# Design review: a nanobody against a copper amine oxidase-like N-terminal domain protein

The starting design is a 123-residue nanobody directed at a copper amine oxidase-like N-terminal domain-containing protein from Caldisericota. All structures and binding effects here are computed, not measured in a laboratory.

Target sequence: MLVNDKFIDTDAAPVIINSRTLVPIRFISEALGANVQWFDKDKKVLIRLKNTEVSLFIENPKAYVDGKEVTIDPQNSKVVPIIIGGRTFVPIRFISEAFGANVQWDPFLRQVTITLEG

Starting nanobody: QVQLVESGGGLVQAGGSLRLSCAASGRTISTYNMAWFRQAPGKEREFVAAVLNSGIIRYADSVKGRFTISRDNAKNTVFLQMNSLKPEDTAVYYCAAITPGRGYRRAEYYDYWGQGTQVTVSS

This is the structural model for those sequences.
């Protein structure tokens, strides 16, 4: 498993699992300015920014964007939100696409950069 | 490798409707993020709508509520239903495709483009 340095300081580094980069949910709130809530009963992550709401569920390849069911990665159903060491990690590419952001990965610097595009 | 051909453009009165189709060949569109862009004379190509391979759908604010994008992966086709058309919707409409992993709202991200279809909305 590769551990990535991040553009924004957070309590855990990004991880690469199943050929996809996952980031701690705190990174999402800090990088995008999004409101992130965890619901332990449902194993659910709720992410809100502007007029967009995303719900993700631990170990579930399905998610909801504004109430509509979508697939996190249709070409790889193993890409799911996970808990590692008590921290919740979410697939960054899916999150960035739901919120209209551009995601860049620099393998030399081991760095994830997110840019909102409106 | 992917070839995109738009159809369904034409002349329509304000308030009318048109349905654009984008037929793809060479490769299946199932793994692509698909989008419509438009370009009016003297303006830059602007984002209209996207349907991502995940099922996420997004619209430009100017068309939200009036336009509906959809895709049919089995028919290798993307559609844009345009209702309540206005003269400012007059443009050449382009279908575009890109693999996921970059953004989808900027024309420079897209690798594959159709030739465009003219939509003209008269007042």
């Amino acid at each position: 498993m590769l551990v990535n340095d991040k553009f924004i300081d957070t309590d855990a580094a990004p991880v690469i699992i199943n050929s996809r980069t996952l980031v701690p949910i705190r990174f999402i709130s800090e990088a995008l300015g999004a409101n992130v809530q965890w619901f332990d009963k449902d194993k659910k992550v709720l992410i809100r920014l502007k007029n967009t709401e995303v719900s993700l569920f631990i170990e579930n390849p399905k998610a909801y964007v504004d109430g509509k069911e979508v697939t996190i990665d249709p070409q790889n159903s193993k890409v799911v939100p996970i808990i590692i060491g008590g921290r919740t990690f979410v697939p960054i590419r899916f999150i960035s696409e739901a919120f209209g952001a551009n995601v860049q990965w620099d393998p030399f610097l081991r760095q994830v950069t997110i840019t909102l595009e409106g | 490798q992917v070839q995109l051909v738009e159809s369904g453009g034409g002349l329509v009165q304000a308030g009318g409707s048109l349905r654009l189709s984008c037929a793809a060949s060479g490769r299946t569109i199932s793994t692509y993020n698909m989008a419509w862009f438009r370009q009016a004379p003297g303006k830059e190509r602007e984002f209209v709508a996207a349907v991502l391979n995940s099922g996420i759908i997004r619209y430009a604010d100017s068309v939200k509520g009036r336009f509906t994008i959809s895709r049919d992966n089995a028919k290798n086709t993307v559609f844009l239903q345009m209702n309540s058309l206005k003269p400012e919707d007059t443009a050449v409409y382009y279908c575009a495709a890109i693999t996921p992993g970059r953004g989808y709202r900027r024309a420079e991200y897209y690798d594959y483009w159709g030739q465009g279809t003219q939509v003209t909305v008269s007042s």

Numbering runs sequentially along each chain and follows no antibody scheme. Mutations are always in the binder.

CDR2 supplies much of the interface. Binder I56 sits in a hydrophobic patch formed by target V65, V70, F94 and A98, while binder S54 pairs backbone to backbone with target T71. Binder R58 forms a salt bridge with target D66 and a hydrogen bond to the backbone of target A98. Binder T31 and N53 meet the target loop carrying P74 and Q75. Binder N33, L52 and Y104 converge on the target's helical E97, and binder Y109 reaches target E117.

## 1. L52I, R102G and G103A

Together, L52I, R102G and G103A compromise predicted affinity. Binder I52 rests against target E97 as the leucine did, position 102 stays marginal, and the new methyl of binder A103 meets target N102. Elsewhere, binder N33 loses its hydrogen bond to target E97, and a salt bridge from binder R106 replaces binder Y109 at target E117. The lost bonds may outweigh the gains, which include extra CDR2 packing.

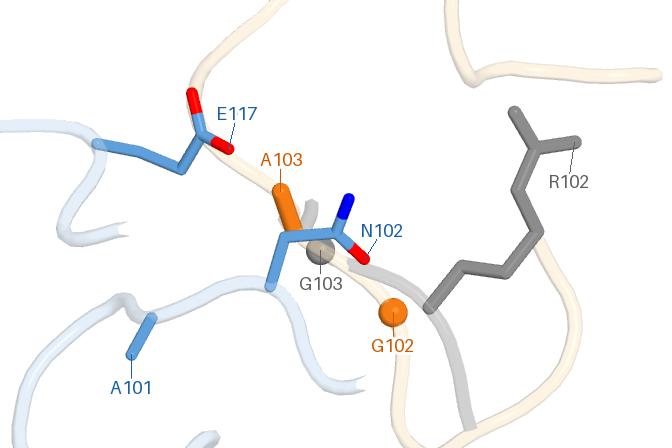
G103A and R102G near target A101, N102 and E117, with old side chains in gray, new ones in orange and target residues in blue. Dashes in these pictures mark polar contacts in a single prediction; the discussion ignores those that don't recur across predictions.

## 2. I56D, G101P and R106S

The binder bearing I56D, G101P and R106S is predicted to stick far worse than the incumbent. It cannot be placed reliably, so only the old contacts offer clues. Binder G101 and R106 only graze the target, whereas I56 occupies its hydrophobic patch. Burying a charged aspartate there is probably costly, although the proline could also distort CDR3.

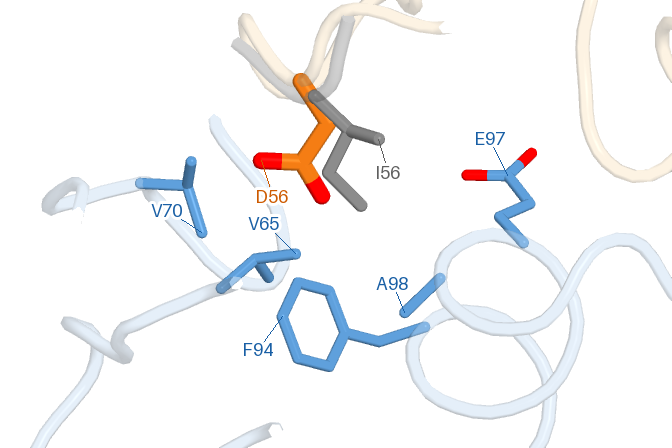
I56D laid onto the earlier design's pose, with target V65, V70, F94, E97 and A98.

## 3. N33R, Y104F and R106L

In the N33R, Y104F and R106L variant, modelled recognition is far poorer, and no dependable binding mode emerges. In the incumbent, binder N33 hydrogen-bonds to target E97, and binder Y104 to that residue's backbone. Arginine may be too long for the first role, and phenylalanine lacks a hydroxyl for the second. Their effects cannot be separated from that of R106L.

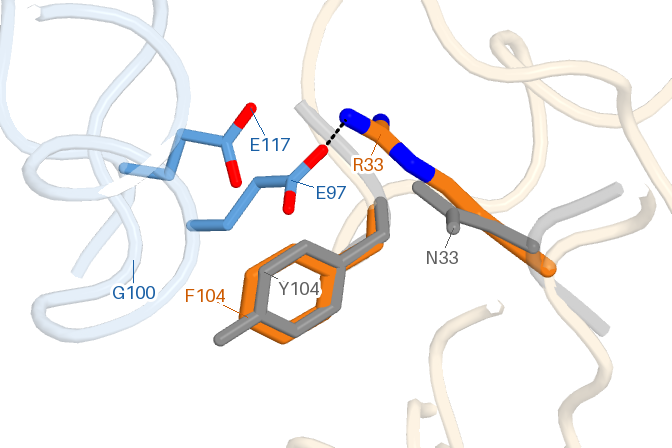
Y104F and N33R beside target E97, G100 and E117.

## 4. G55V

The G55V mutant looks like a large step backward in predicted binding, with its placement left uncertain. Binder G55 only brushes target K68 and V70, so lost contacts explain little. Glycine may instead permit a backbone shape or close approach that positions its neighbors S54 and I56, and that branched valine cannot match.

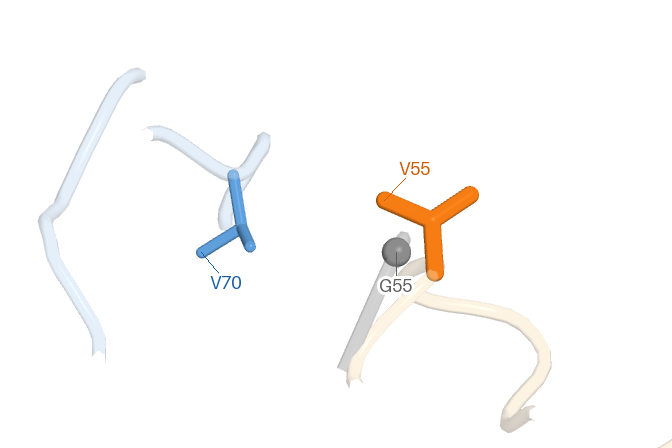
G55V next to target V70.

## 5. L52F, G101Y and R102N

The L52F, G101Y and R102N mutations severely compromise predicted affinity and yield no trustworthy complex. In the incumbent, binder L52 lies against target E97, with binder G101 and R102 skimming the same residue. Adding aromatic rings here plausibly crowds the target helix.

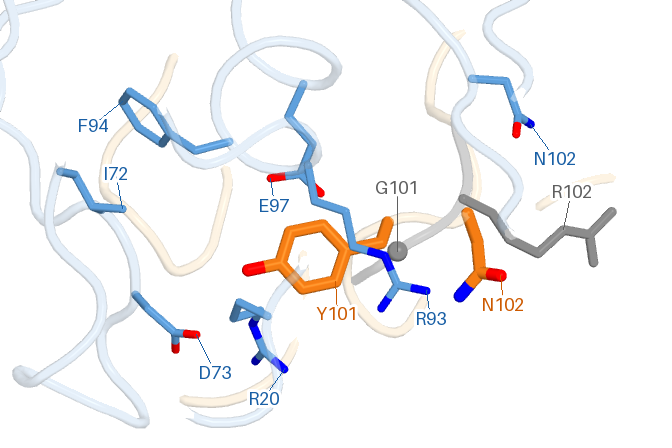
G101Y and R102N with nearby target residues, including R93, F94, E97 and N102.

## 6. N53R, R58Y and G101V

With N53R, R58Y and G101V, the binder is expected to hold the target far less well than the incumbent. Its position is unresolved. The mutations put at risk binder N53's hydrogen bond to target Q75, remove the charge that pairs with target D66, and add bulk near target R93 and E97. Any of these could contribute.

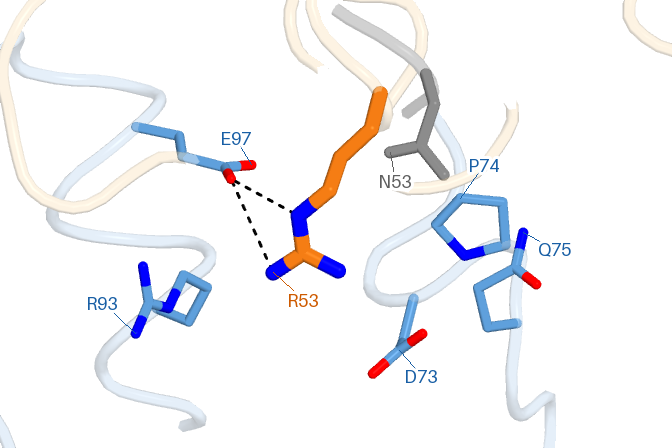
N53R with target D73, P74, Q75, R93 and E97.

## 7. T31G, N53D and G103N

In the T31G, N53D and G103N variant, predicted recognition is better, and it becomes the incumbent. Binder G31 gives up most of the threonine's contact with target Q75. Binder D53, similar in shape to asparagine, still lies against target P74 and hydrogen-bonds to target Q75.

The new contacts come from binder N103, which settles against target N102, makes a backbone hydrogen bond with it, and also bonds to target E117. This is a plausible source of the gain, though the variant does not isolate it.

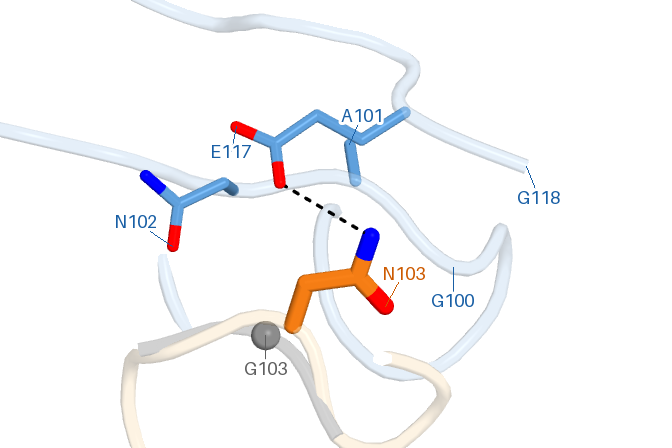
G103N among target G100, A101, N102, E117 and G118.

## 8. I57L, R58K and P100L

The I57L, R58K and P100L mutant looks like a wash in predicted binding and is not carried forward. Binder L57 makes fuller contact with target K68. Binder K58 trades the salt bridge with target D66 for a hydrogen bond to target T52, keeping the bond to the target's A98 backbone. Binder L100 leans on target R93 as the proline did. These changes may be individually small or may cancel.

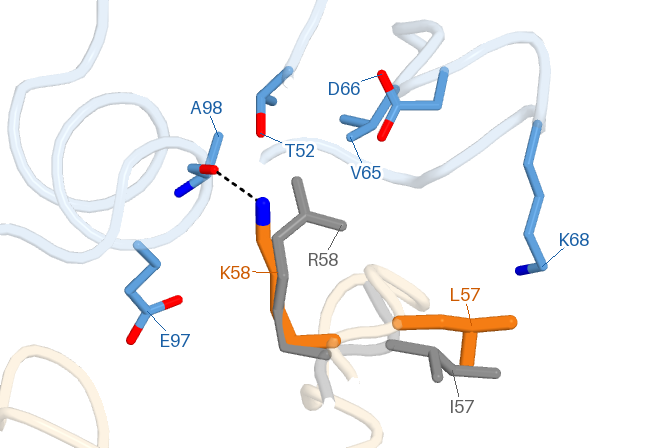
R58K and I57L with target T52, V65, D66, K68, E97 and A98.

## 9. G31K, Y104A and R105K

Combining G31K, Y104A and R105K sharply reduces computed affinity. Binder K31 gains contact with target Q75, and binder position 105 has no stable partner before or after. Alanine at binder 104 forfeits both the ring's packing against target E97 and G100 and the hydrogen bond to the E97 backbone, which seems the likeliest cause.

Other contacts also suffer. Binder R58 loses its salt bridge, binder N103 loses its backbone bond to target N102, and binder D53 comes close to the like charge of target E97.

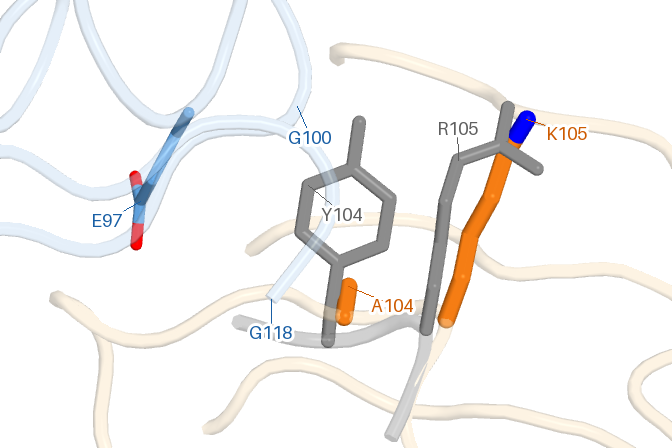
Y104A and R105K near target E97, G100 and G118.

## 10. D53F

The binder bearing D53F is predicted to stick worse than the incumbent. The ring lies against target D73 and P74 but cannot reproduce the hydrogen bond to target Q75. Binder Y104 also loses its hold on target E97, although binder S54 gains contact with target F94. Position 53 appears to suit a small polar residue, with bulk perhaps shifting the wider interface.

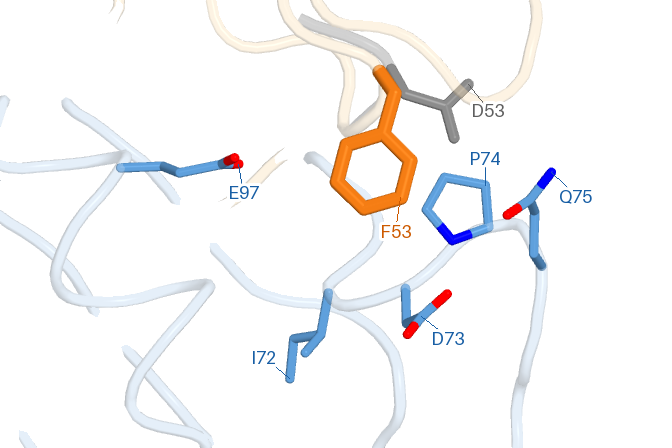
D53F with target I72, D73, P74, Q75 and E97.

## 11. R58K, P100L and Y109M

With R58K, P100L and Y109M, modelled recognition improves, and all three pass into the new incumbent. Binder K58 again swaps target D66 for T52, and binder L100 keeps the contact with target R93. Binder Y109 by now only grazes target N102 and E117, and methionine makes no lasting contact.

Variant 8 shares R58K and P100L, so the difference lies in adding Y109M, retaining binder I57, or both. The contacts do not explain the gain.

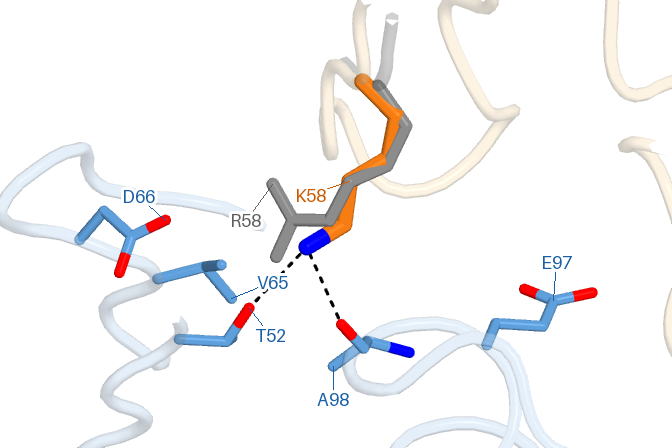
R58K beside target T52, V65, D66, E97 and A98.

## 12. K58R, L100Y and G101P

The K58R, L100Y and G101P mutant looks like a major setback for predicted binding. Binder R58 recovers the salt bridge with target D66, and binder Y100 still meets target R93. In the incumbent, however, binder G101 makes a backbone hydrogen bond to target E97, which disappears with proline. Binder G55 also loses a backbone bond to target K68. Since arginine at 58 serves in earlier incumbents, the rigid proline, which lacks an amide hydrogen, is a stronger suspect, though the tyrosine may contribute.

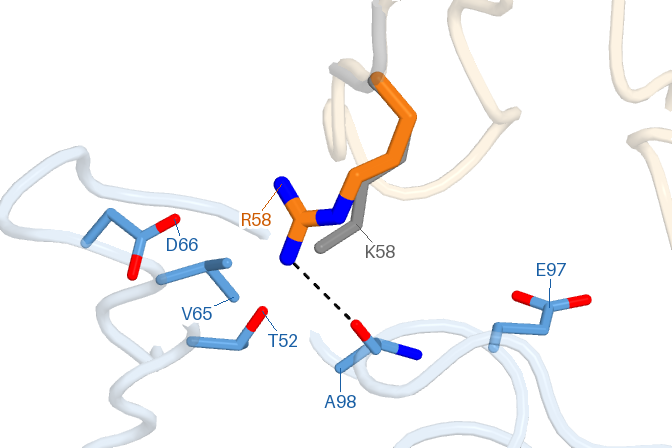
K58R beside target T52, V65, D66, E97 and A98.

## 13. N103L

The N103L mutation boosts predicted affinity and is carried forward. The asparagine's hydrogen bond to target E117 gives way to leucine packing against target A101 and N102, and binder G101 gains a backbone hydrogen bond to target N102. As the only mutation, N103L earns the credit. Covering this strand with a nonpolar side chain probably offers more than a polar bond that must compete with water.

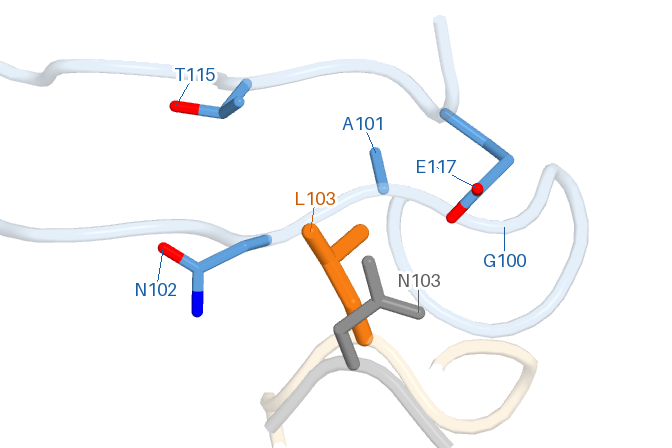
N103L with target G100, A101, N102, T115 and E117.

## 14. G101D, L103F and R105G

The binder carrying G101D, L103F and R105G is expected to bind far more weakly than the incumbent. Binder D101 gains a salt bridge with target R93 but loses the backbone bonds to target E97 and N102. Binder F103 contacts target G100 and E117 instead of A101 and N102, while binder Y104 parts from target G100. R105G removes only a glancing contact. The new charge pair apparently cannot compensate for a poorly seated CDR3.

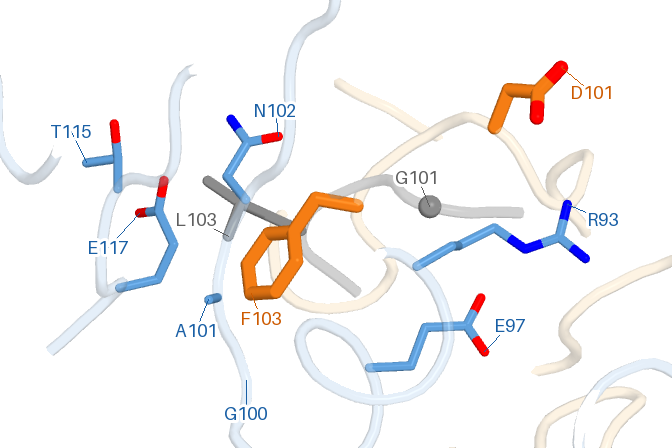
L103F and G101D among target residues including R93, E97, G100, A101, N102 and E117.

## 15. L52R, R102K and R105M

In the L52R, R102K and R105M variant, computed recognition is far poorer, with no reliable placement. Binder R102 and R105 have only faint target contacts in the incumbent, while binder L52 presses against target E97. Arginine would complement that glutamate's charge but may not fit the space. Every variant that changes binder L52 also changes R102, so their roles remain entangled.

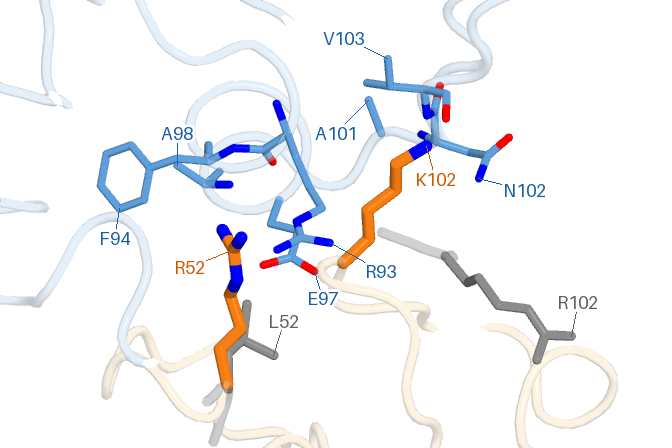
R102K and L52R laid onto the earlier design's pose, with target residues including R93, F94, E97 and N102.

## The best design and what this target wants

Variant 13 is the best overall, carrying T31G, N53D, R58K, P100L, G103L and Y109M relative to the start. Its predicted binding is far better than the starting design's, and its interface is modelled with confidence.

Final nanobody: QVQLVESGGGLVQAGGSLRLSCAASGRTISGYNMAWFRQAPGKEREFVAAVLDSGIIKYADSVKGRFTISRDNAKNTVFLQMNSLKPEDTAVYYCAAITLGRLYRRAEMYDYWGQGTQVTVSS

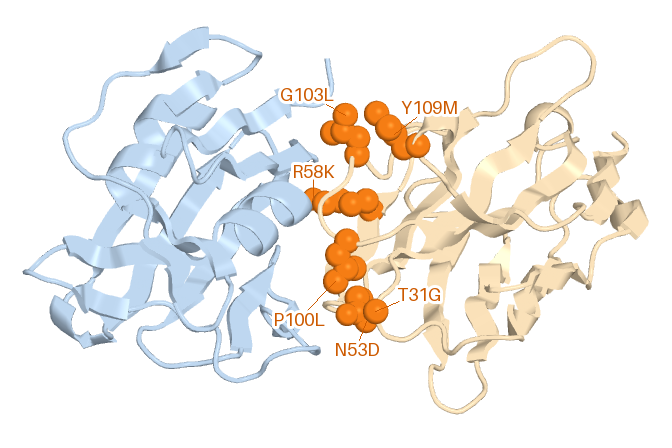
The whole final complex, with the target in pale blue, the binder in pale orange and side chains that differ from the start as orange spheres.

In CDR2, the predictions favor a hydrophobic I56 in the target's V65, V70, F94 and A98 patch, supported by binder G55 and the backbone pairing of binder S54 with target T71. They favor a small polar residue at binder 53 for target Q75, and accept lysine or arginine at binder 58 for the target's A98 backbone.

Around target E97, they favor keeping binder N33, L52 and Y104, along with G101 and its backbone hydrogen bonds. Leucine is the preferred residue tried at binder 103, covering target A101 and N102, and is also accommodated at binder 100 against target R93.

The predictions argue most directly against valine at binder 55 and phenylalanine at 53. Charge at binder 56, larger residues at 52, loss of the tyrosine at 104 and replacement of the glycine at 101 also look worth avoiding, although each appears only alongside other mutations.